Researcher: The starting design is an antibody Fv against a bacterial type 11 methyltransferase.

The target sequence is: MYSAKDFYNQFWNNSEDGHFHDFHFKWPLVQDLVKGTKKINVLDYGCGDGSYIEGILKVNPKIKPYGIDISKIAINRAHKNIPNGTFFVQGDDKKIPLKNKSIDLVLAMDVIEHVFYADRVINEFGRIIKPGGTLFLSTPYHGLIKNLLISLRYFDQVFDPTKAHIRFFTKKTLYKLLNNAGFNVIKSGYYGRFYPIPRAMYVVCEKVK

The starting design is: VH: QVQLQESGPGLVKPSETLSLTCTVSGFSIIKRYYHWVRQAPGKGLEWLGVISYDGETQYNTPFTSRLTISVDTSKNQFSLKLSSVTAADTAVYYCAREGGLSIKHWGQGTLVTVSS VL: EIVLTQSPDFQSVTPKEKVTITCRASQSIYGFLHWYQQKPDQSPKLLIKHADKLVSGIPSRFSGSGSGTDFTLTINSLEAEDAATYYCQQSDKYPFTFGQGTKLEIK

Predicted starting complex, target first:
């Protein structure tokens, strides 16, 4: 039986560590969010082996990190890398085991394209984030020009059914999902290649309600 | 148990194209990044470029007009072509596999001499 | 492009002593710096990844530190087999670049 848990355990079993090729695009953005901040309760949703959390603690040791990943292999590595961290093994089918309005910053990097119920997960972020708290989210970029170019040259490579992506977000659809959950986008951008064909987009959101 | 092995001609004439192949064994090249690095005799390491398994490449600036890196997933190989070579391109050429942005698994290297 | 400058270029060292090699980047590379050892007629060997993470199988006498622009490789008790050339390499931005190398010799 193939499950999401089995898929990501195999993925992590075959991975050197959580410094995937796009880590260096995302790390400066994450560092800017945590350097010198008073927002010390930080959740990394889809934390992998804890590579981002490890870097976060080097920049701001006052941070109290939480990590969630569906892969037990990844979480076992995260425990070894960050012995004092709080980690949970679970998928998107369960309520995040954190109290209402308890988290200052949620990082959801390259996760929502893999979850079954994206609106449920974003609403859970809304539940646990304090008023005025922050959501940082990244996901592959999809837009009209880029997808036309994909159709002309790279269709089978991008739409490979053996990949873990189960949905595609445009900027418009992502913003609608975030706004419906009570988030205002306060900063956004792209990384990888260049507009109109960037690899990914990111948003920094503030919880309004 | 990843093994990389460079192969190709050890002697290339000036103005011709240097062509090397890297064969990866013990692991599939799928979902990985592969590098070419060279070292002129008595000199330091010079990064040439990287390719992903799906063919996306990045080249070092001086080589953008002369360098082509390609991948053949069916043969578990990736290749380097450097056109219009001169004596300055004489070097040991290494192929390598990336491990988390570092270059972890290196081939043995192959000396390519550019001489008439 | 990001230039990495190592210091010193050469060092003649006595076994069991502490050796320090520095690498300075022309701009911040955060922690995206890696250290390699290369012995004569051999391929480079990864020692330290991400500034301070010791690679599995590398002796604990090797350590790395630094962030931003200034990085250090330390060999706490030099052994004879550590005679080699050492390179730093950054992976923050394309093109990836290497330092010029530091050659260690045994007195």
């Amino acid at each position: 039986m193939y499950s999401a848990k089995d898929f990501y355990n195999q993925f992590w079993n075959n991975s050197e560590d959580g410094h995937f090729h796009d880590f260096h695009f995302k790390w400066p953005l994450v560092q800017d969010l945590v350097k010198g901040t008073k927002k010390i309760n930080v959740l990394d949703y889809g934390c992998g082996d804890g590579s981002y959390i490890e870097g976060i603690l080097k920049v701001n040791p006052k941070i109290k990190p939480y990590g969630i990943d569906i892969s037990k292999i990844a979480i076992n590595r995260a425990h070894k890398n960050i012995p004092n961290g709080t980690f949970f093994v679970q998928g998107d089918d369960k309520k995040i085991p954190l109290k209402n309005k308890s988290i200052d910053l949620v990082l959801a990097m390259d996760v929502i394209e893999h979850v079954f119920y994206a609106d449920r997960v974003i609403n859970e972020f809304g539940r646990i984030i304090k008023p005025g708290g922050t959501l940082f989210l990244s996901t592959p970029y999809h837009g009209l020009i880029k997808n036309l170019l994909i159709s002309l040259r790279y269709f089978d490579q991008v739409f490979d059914p053996t990949k873990a992506h189960i949905r595609f977000f445009t900027k418009k659809t992502l913003y609608k999902l975030l706004n419906n959950a009570g988030f205002n986008v306060i900063k956004s951008g792209y990384y990888g290649r260049f507009y109109p064909i960037p690899r990914a987009m990111y948003v920094v959101c503030e919880k309004v309600k | 148990q990843v093994q990389l092995q460079e192969s190709g001609p050890g002697l290339v004439k000036p103005s011709e194209t240097l062509s090397l192949t890297c064969t990866v064994s013990g692991f599939s090249i799928i979902k990985r990044y592969y590098h070419w690095v060279r070292q002129a005799p008595g000199k330091g390491l010079e990064w040439l470029g990287v390719i992903s398994y799906d063919g996306e490449t990045q080249y070092n600036t001086p080589f953008t007009s002369r360098l082509t890196i390609s991948v053949d997933t069916s043969k578990n190989q990736f290749s380097l072509k450097l056109s219009s070579v001169t004596a300055a391109d004489t070097a040991v050429y290494y192929c390598a596999r990336e491990g988390g942005l570092s270059i972890k698994h290196w081939g043995q290297g192959t000396l390519v001499t550019v001489s008439s | 492009e990001i230039v990495l400058t190592q210091s010193p270029d050469f060092q003649s060292v006595t076994p069991k002593e502490k050796v320090t090699i520095t690498c300075r980047a022309s701009q911040s590379i955060y922690g995206f710096l890696h250290w390699y050892q290369q012995k004569p007629d051999q391929s480079p060997k990864l020692l330290i990844k991400h500034a301070d993470k010791l690679v599995s199988g590398i002796p604990s006498r090797f350590s790395g530190s630094g962030s931003g622009t200034d990085f250090t490789l330390t060999i706490n008790s030099l052994e004879a087999e550590d005679a080699a050339t050492y390179y730093c390499q950054q992976s923050d931005k394309y093109p990836f670049t290497f330092g010029q190398g530091t050659k260690l010799e045994i007195k």

How does it sit?

Modeller: Numbering sequentially along each chain, heavy-chain Tyr33 rests against target His21, heavy-chain Leu101 against target Phe23, and light-chain Phe32 against target Trp27. Heavy-chain Glu56 and Lys104 form salt bridges with target Arg199 and Glu16, as do light-chain Asp52 and Lys53 with target Lys58 and Glu54. Nothing here is measured in a lab: both the structures and the verdicts come from computed predictions.

Researcher: The first round combines heavy-chain Arg32Lys and Tyr33Glu in CDR-H1. What happens?

Modeller: The predicted effect is positive, and this becomes the template, the best design so far, on which further swaps are made and judged. Arg32 only grazes target Ser15, and lysine finds no lasting partner. Glu33 lies against target His21 as tyrosine does. An acid may suit that histidine, but this round cannot separate the two swaps.

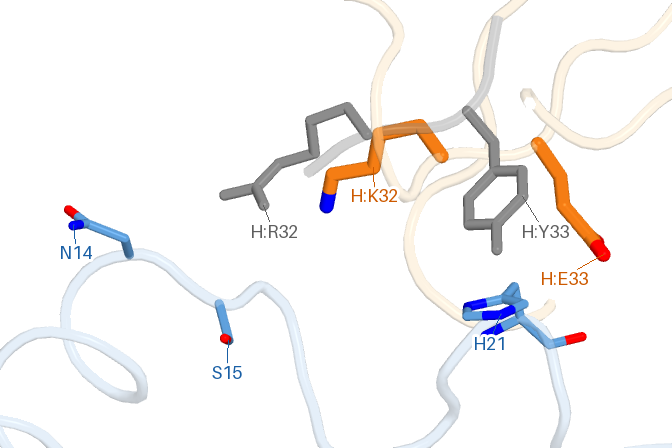
Heavy-chain Arg32Lys and Tyr33Glu, with old side chains gray and new ones orange, beside target Asn14, Ser15 and His21 in blue. Each close-up shows one of several predicted models, with close polar atoms joined by dashes; the text goes by what most predictions agree on, which may be fewer bonds.

Researcher: What about heavy-chain Glu56Asp in CDR-H2?

Modeller: It is predicted to bind worse, so the template keeps Glu56. Glutamate forms a salt bridge with target Arg199. Aspartate has the same charge but is a carbon shorter, so reach may matter in this setting, though the variant has no reliable pose to show it.

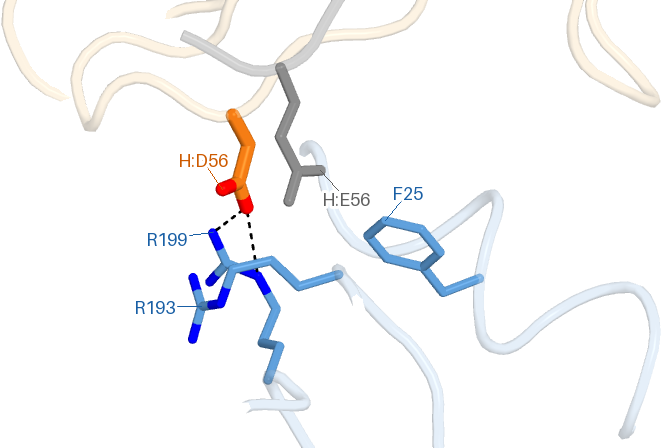
Heavy-chain Glu56Asp with target Phe25, Arg193 and Arg199.

Researcher: And heavy-chain Leu101His in CDR-H3?

Modeller: That is expected to reduce affinity sharply, and Leu101 stays. Leucine nestles against target His19 and Phe23, whereas the histidine variant cannot be placed with confidence. A flat, polar ring is probably a poor substitute for a hydrocarbon side chain on this aromatic patch.

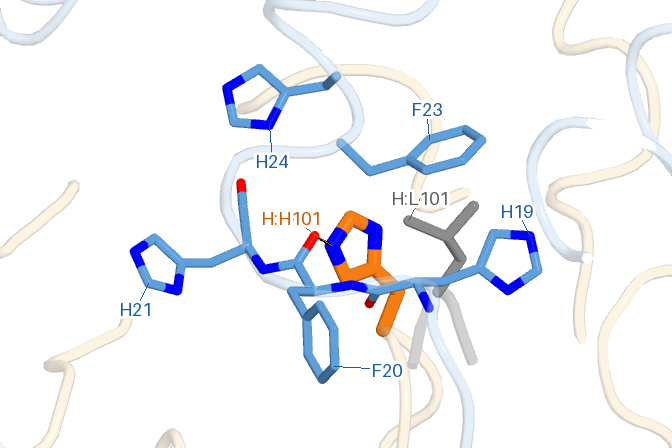
Heavy-chain Leu101His with target His19, Phe20, His21, Phe23 and His24.

Researcher: How does heavy-chain Leu101Gln fare?

Modeller: It is computed to be unfavorable, though less severely, and the template is unchanged. No dependable pose shows what replaces leucine's contacts with target His19 and Phe23. Glutamine's flexibility may be easier to accommodate than a ring, but its amide still puts polarity where leucine offers a hydrophobic surface.

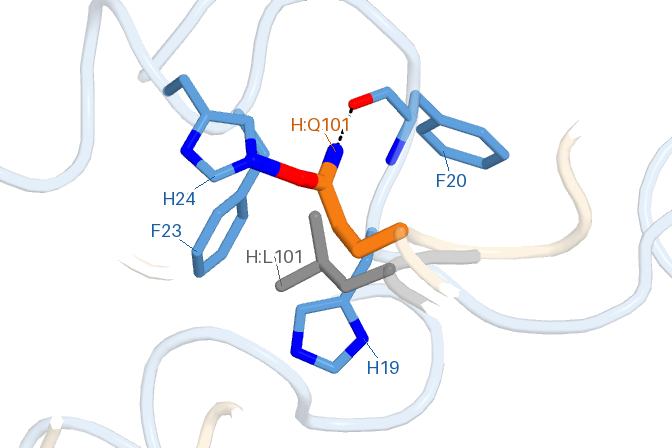
Heavy-chain Leu101Gln with target His19, Phe20, Phe23 and His24.

Researcher: The next round is heavy-chain Lys32Arg. What does it do?

Modeller: It is predicted to bind far better and becomes the template, now differing from the start only by heavy-chain Tyr33Glu. Neither lysine nor arginine holds a steady target contact here. Elsewhere, heavy-chain Lys104 gains a salt bridge to target Asp17, heavy-chain Glu33 leaves target His21, and light-chain Lys49 loses its bridge to target Glu16. These contacts do not explain so large a gain.

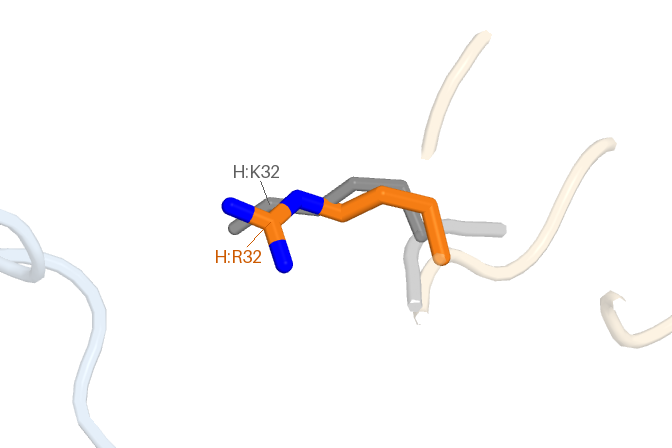
Heavy-chain Lys32Arg, with no target residue near enough to draw.

Researcher: What of heavy-chain Tyr53Asp in CDR-H2 together with Gly99Leu in CDR-H3?

Modeller: That variant is a much poorer predicted binder, and neither swap is kept. Tyr53 has no stable target partner, while Asp53 brushes target Arg199, which heavy-chain Asp54 now also touches. Leu99 presses on target Asp17, which glycine only skims. Added contact need not help: leucine may shield that acid from water or strain the loop, although either swap could be responsible.

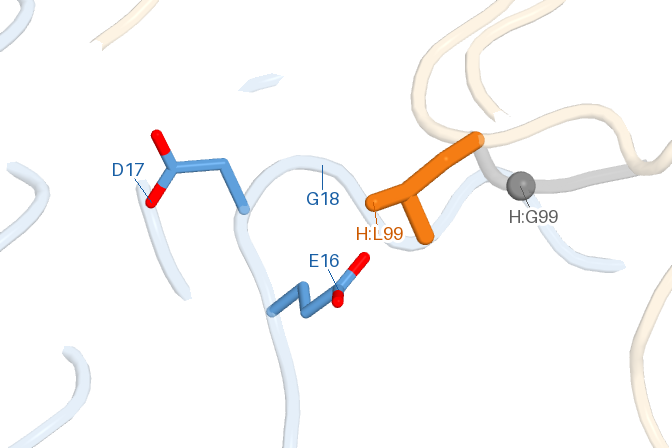
Heavy-chain Gly99Leu with target Glu16, Asp17 and Gly18.

Researcher: And heavy-chain Leu101Ile?

Modeller: The predicted effect is strongly negative, so leucine remains. In this template it touches target Phe20 and Phe23, and isoleucine retains only Phe23. The pose shifts: light-chain Phe32 trades target Phe23 for Gly55, and heavy-chain His105 gains a hydrogen bond to target Glu16. Isoleucine is similarly hydrophobic but branches nearer the backbone. Taken with histidine and glutamine, this suggests the site favors leucine's shape as well as its nonpolar character.

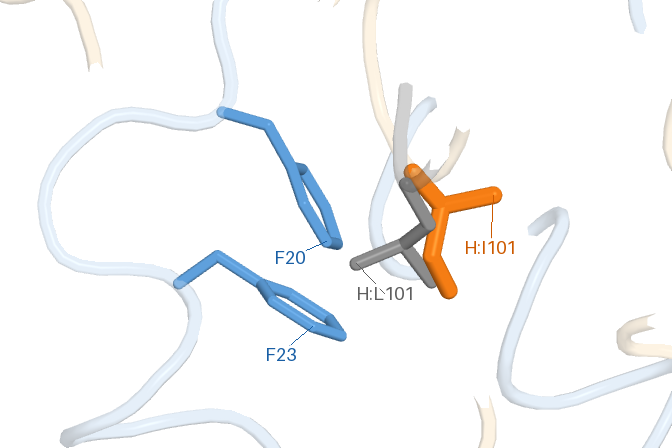
Heavy-chain Leu101Ile with target Phe20 and Phe23, the old binder laid onto the new pose.

Researcher: What does heavy-chain Gly99Asp give?

Modeller: It is computed to be highly unfavorable, and Gly99 stays. Glycine sits just within reach of target Asp17, and the variant's placement is uncertain. A new acid could be repelled by target Glu16 and Asp17. There may also be little room for any side chain, which would fit the round containing Gly99Leu.

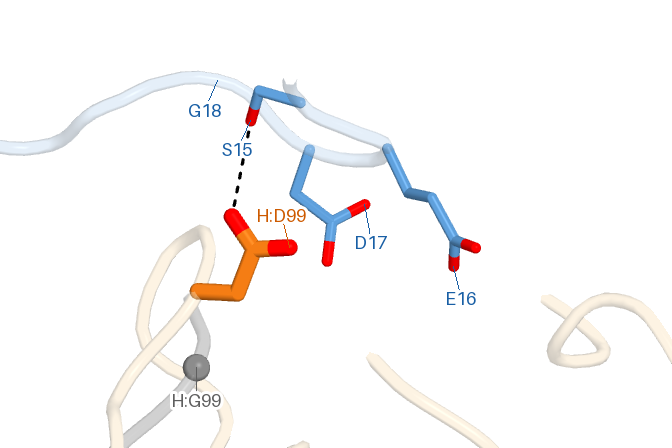
Heavy-chain Gly99Asp with target Ser15, Glu16, Asp17 and Gly18.

Researcher: How about light-chain Gly31Glu and Phe32Thr in CDR-L1, with His50Trp in CDR-L2?

Modeller: Together they are expected to reduce affinity greatly, and none carries forward. In the template, Gly31 grazes target Lys58, Phe32 lies against target Phe23 and Trp27, and His50 meets target Phe20. The variant has no trustworthy pose. Threonine gives up an aromatic surface and tryptophan may crowd its neighbors, but no single swap can be blamed.

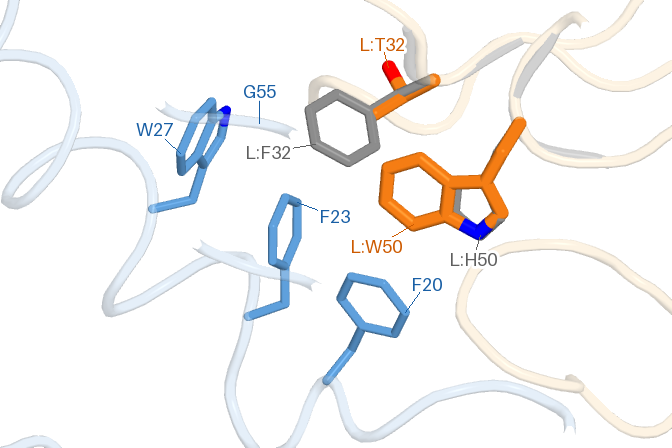
Light-chain His50Trp and Phe32Thr with target Phe20, Phe23, Trp27 and Gly55, the variant laid onto the earlier design's pose.

Researcher: And light-chain Tyr94Pro in CDR-L3?

Modeller: It is predicted to bind far worse, leaving the template as it is. Tyrosine leans on target His24, and the proline variant's position is unresolved. Proline removes the aromatic ring and restricts the backbone, and either change could account for the loss.

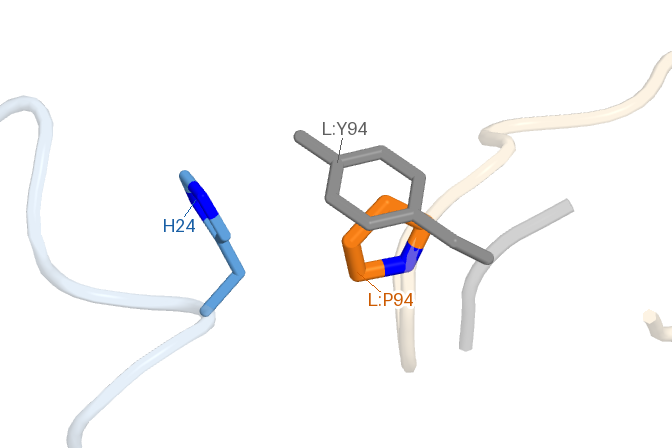
Light-chain Tyr94Pro with target His24.

Researcher: This round joins heavy-chain Glu33Tyr and Glu56Asp with light-chain Tyr94Phe. What is the result?

Modeller: The combination is expected to enhance affinity, and all three enter the template. Glu33 has no persistent contact, whereas Tyr33 fits against target Phe20, His21 and His24 and hydrogen-bonds to the backbone of both histidines. Glu56 touches target Phe25, Gly192 and Arg193, bonding to the Arg193 backbone; Asp56 keeps Phe25 and forms a salt bridge with target Arg199. Phe94 still meets target His24, so that contact needs no hydroxyl.

The pose also moves. Heavy-chain Lys31 gains a backbone hydrogen bond with target His21, and heavy-chain Arg32 gains a salt bridge and hydrogen bond to target Asp17. Heavy-chain Leu101 and Lys104 let go of target Phe20 and Asp17, and light-chain Tyr30 leaves target Gln31. No swap is isolated, and earlier rounds favor glutamate at both heavy-chain positions, so their preferences probably depend on context.

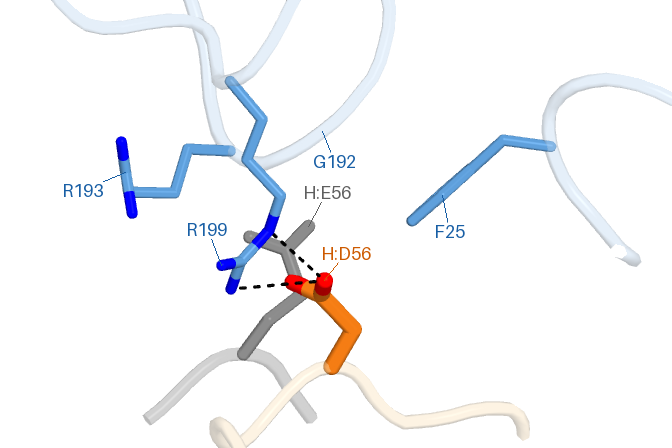
Heavy-chain Glu56Asp with target Phe25, Gly192, Arg193 and Arg199.

Researcher: What about heavy-chain Asp54Gln in CDR-H2?

Modeller: This is a better predicted binder and becomes the template. Aspartate's salt bridge with target Arg199 goes, but glutamine preserves the packing and backbone hydrogen bond there and also reaches target His21. With heavy-chain Asp56 already pairing with that arginine, a longer neutral side chain may be worth more than another charge.

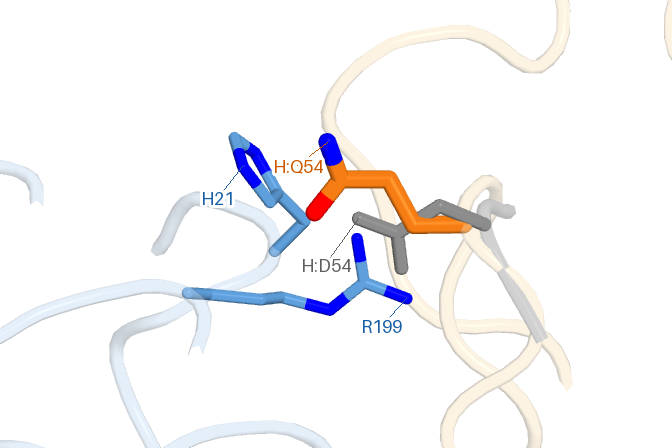
Heavy-chain Asp54Gln with target His21 and Arg199.

Researcher: And light-chain Tyr30Val in CDR-L1?

Modeller: The predicted effect is large and negative, so Tyr30 stays. Tyrosine touches target Val59, while valine touches both Lys58 and Val59, which hardly explains the drop. Farther away, heavy-chain Ser52 and light-chain Phe96 gain contacts with target His21 and His24, but heavy-chain Tyr33 loses its hydrogen bonds to their backbones and its contact with target Phe20. The larger ring may help hold the whole Fv in register.

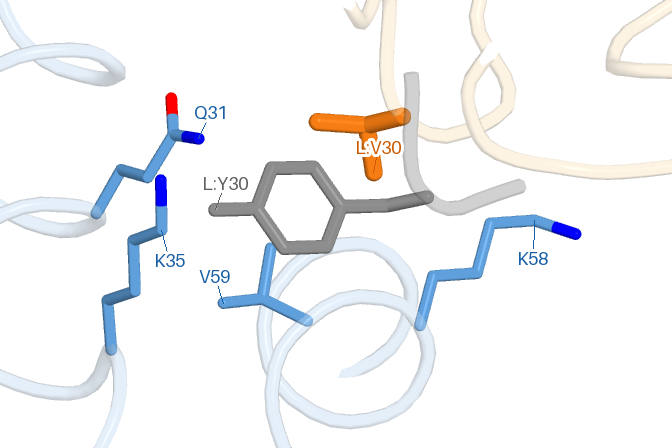
Light-chain Tyr30Val with target Gln31, Lys35, Lys58 and Val59.

Researcher: What happens with heavy-chain Arg32Thr and Gly100Arg plus light-chain Tyr30Ile?

Modeller: The set is computed to be very unfavorable, and the template stands. Arg32 forms a salt bridge with target Asp17, bonds to the backbone of target Asp17 and His19, and rests on target Phe20. Gly100, in CDR-H3, bonds through its backbone to target Asp17, and Tyr30 touches target Val59. The variant cannot be positioned reliably. Losing the arginine's network, crowding the glycine site or removing the ring could each contribute.

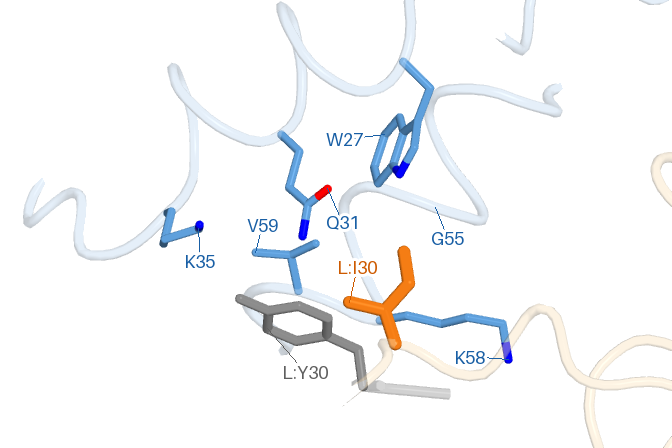
Light-chain Tyr30Ile with target Trp27, Gln31, Lys35, Gly55, Lys58 and Val59.

Researcher: Which design is best overall?

Modeller: The template from the Asp54Gln round, which has a confidently modelled interface and is predicted to bind far better than the start. Its net swaps are heavy-chain Asp54Gln and Glu56Asp and light-chain Tyr94Phe.

Its sequence is: VH: QVQLQESGPGLVKPSETLSLTCTVSGFSIIKRYYHWVRQAPGKGLEWLGVISYQGDTQYNTPFTSRLTISVDTSKNQFSLKLSSVTAADTAVYYCAREGGLSIKHWGQGTLVTVSS VL: EIVLTQSPDFQSVTPKEKVTITCRASQSIYGFLHWYQQKPDQSPKLLIKHADKLVSGIPSRFSGSGSGTDFTLTINSLEAEDAATYYCQQSDKFPFTFGQGTKLEIK

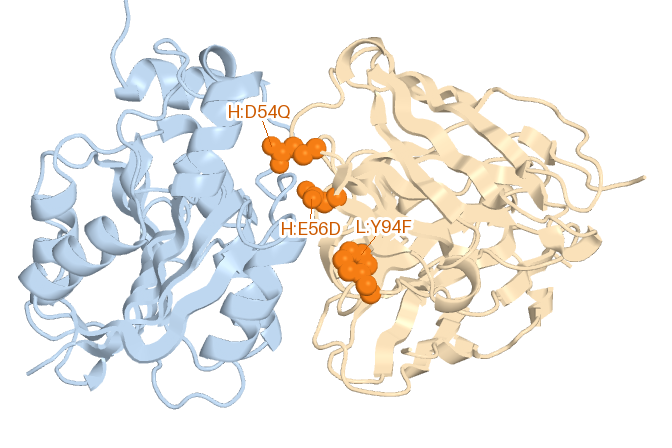
The final complex, with the target pale blue, the binder pale orange and side chains that differ from the start as orange spheres.

Researcher: So what does this target want from a binder?

Modeller: The predictions favor well-fitted hydrophobic and aromatic side chains along the target's ring-rich stretch from His19 to Trp27. Heavy-chain Leu101 is the clearest case; heavy-chain Tyr33 and light-chain Phe32 and Phe94 also line it, with support from combined swaps. Single swaps favor heavy-chain Arg32 over lysine, heavy-chain Gln54 over aspartate, and light-chain Tyr30 over valine.

Around that core, they favor complementary charges: heavy-chain Arg32, Arg97 and Lys104 at target Glu16 and Asp17, an acid at heavy-chain position 56 for target Arg199, and light-chain Asp52 and Lys53 at target Lys58 and Glu54. They disfavor polar or beta-branched replacements for heavy-chain Leu101, proline at light-chain position 94, an acid at heavy-chain Gly99 and, less certainly, bulk at heavy-chain Gly99 or Gly100.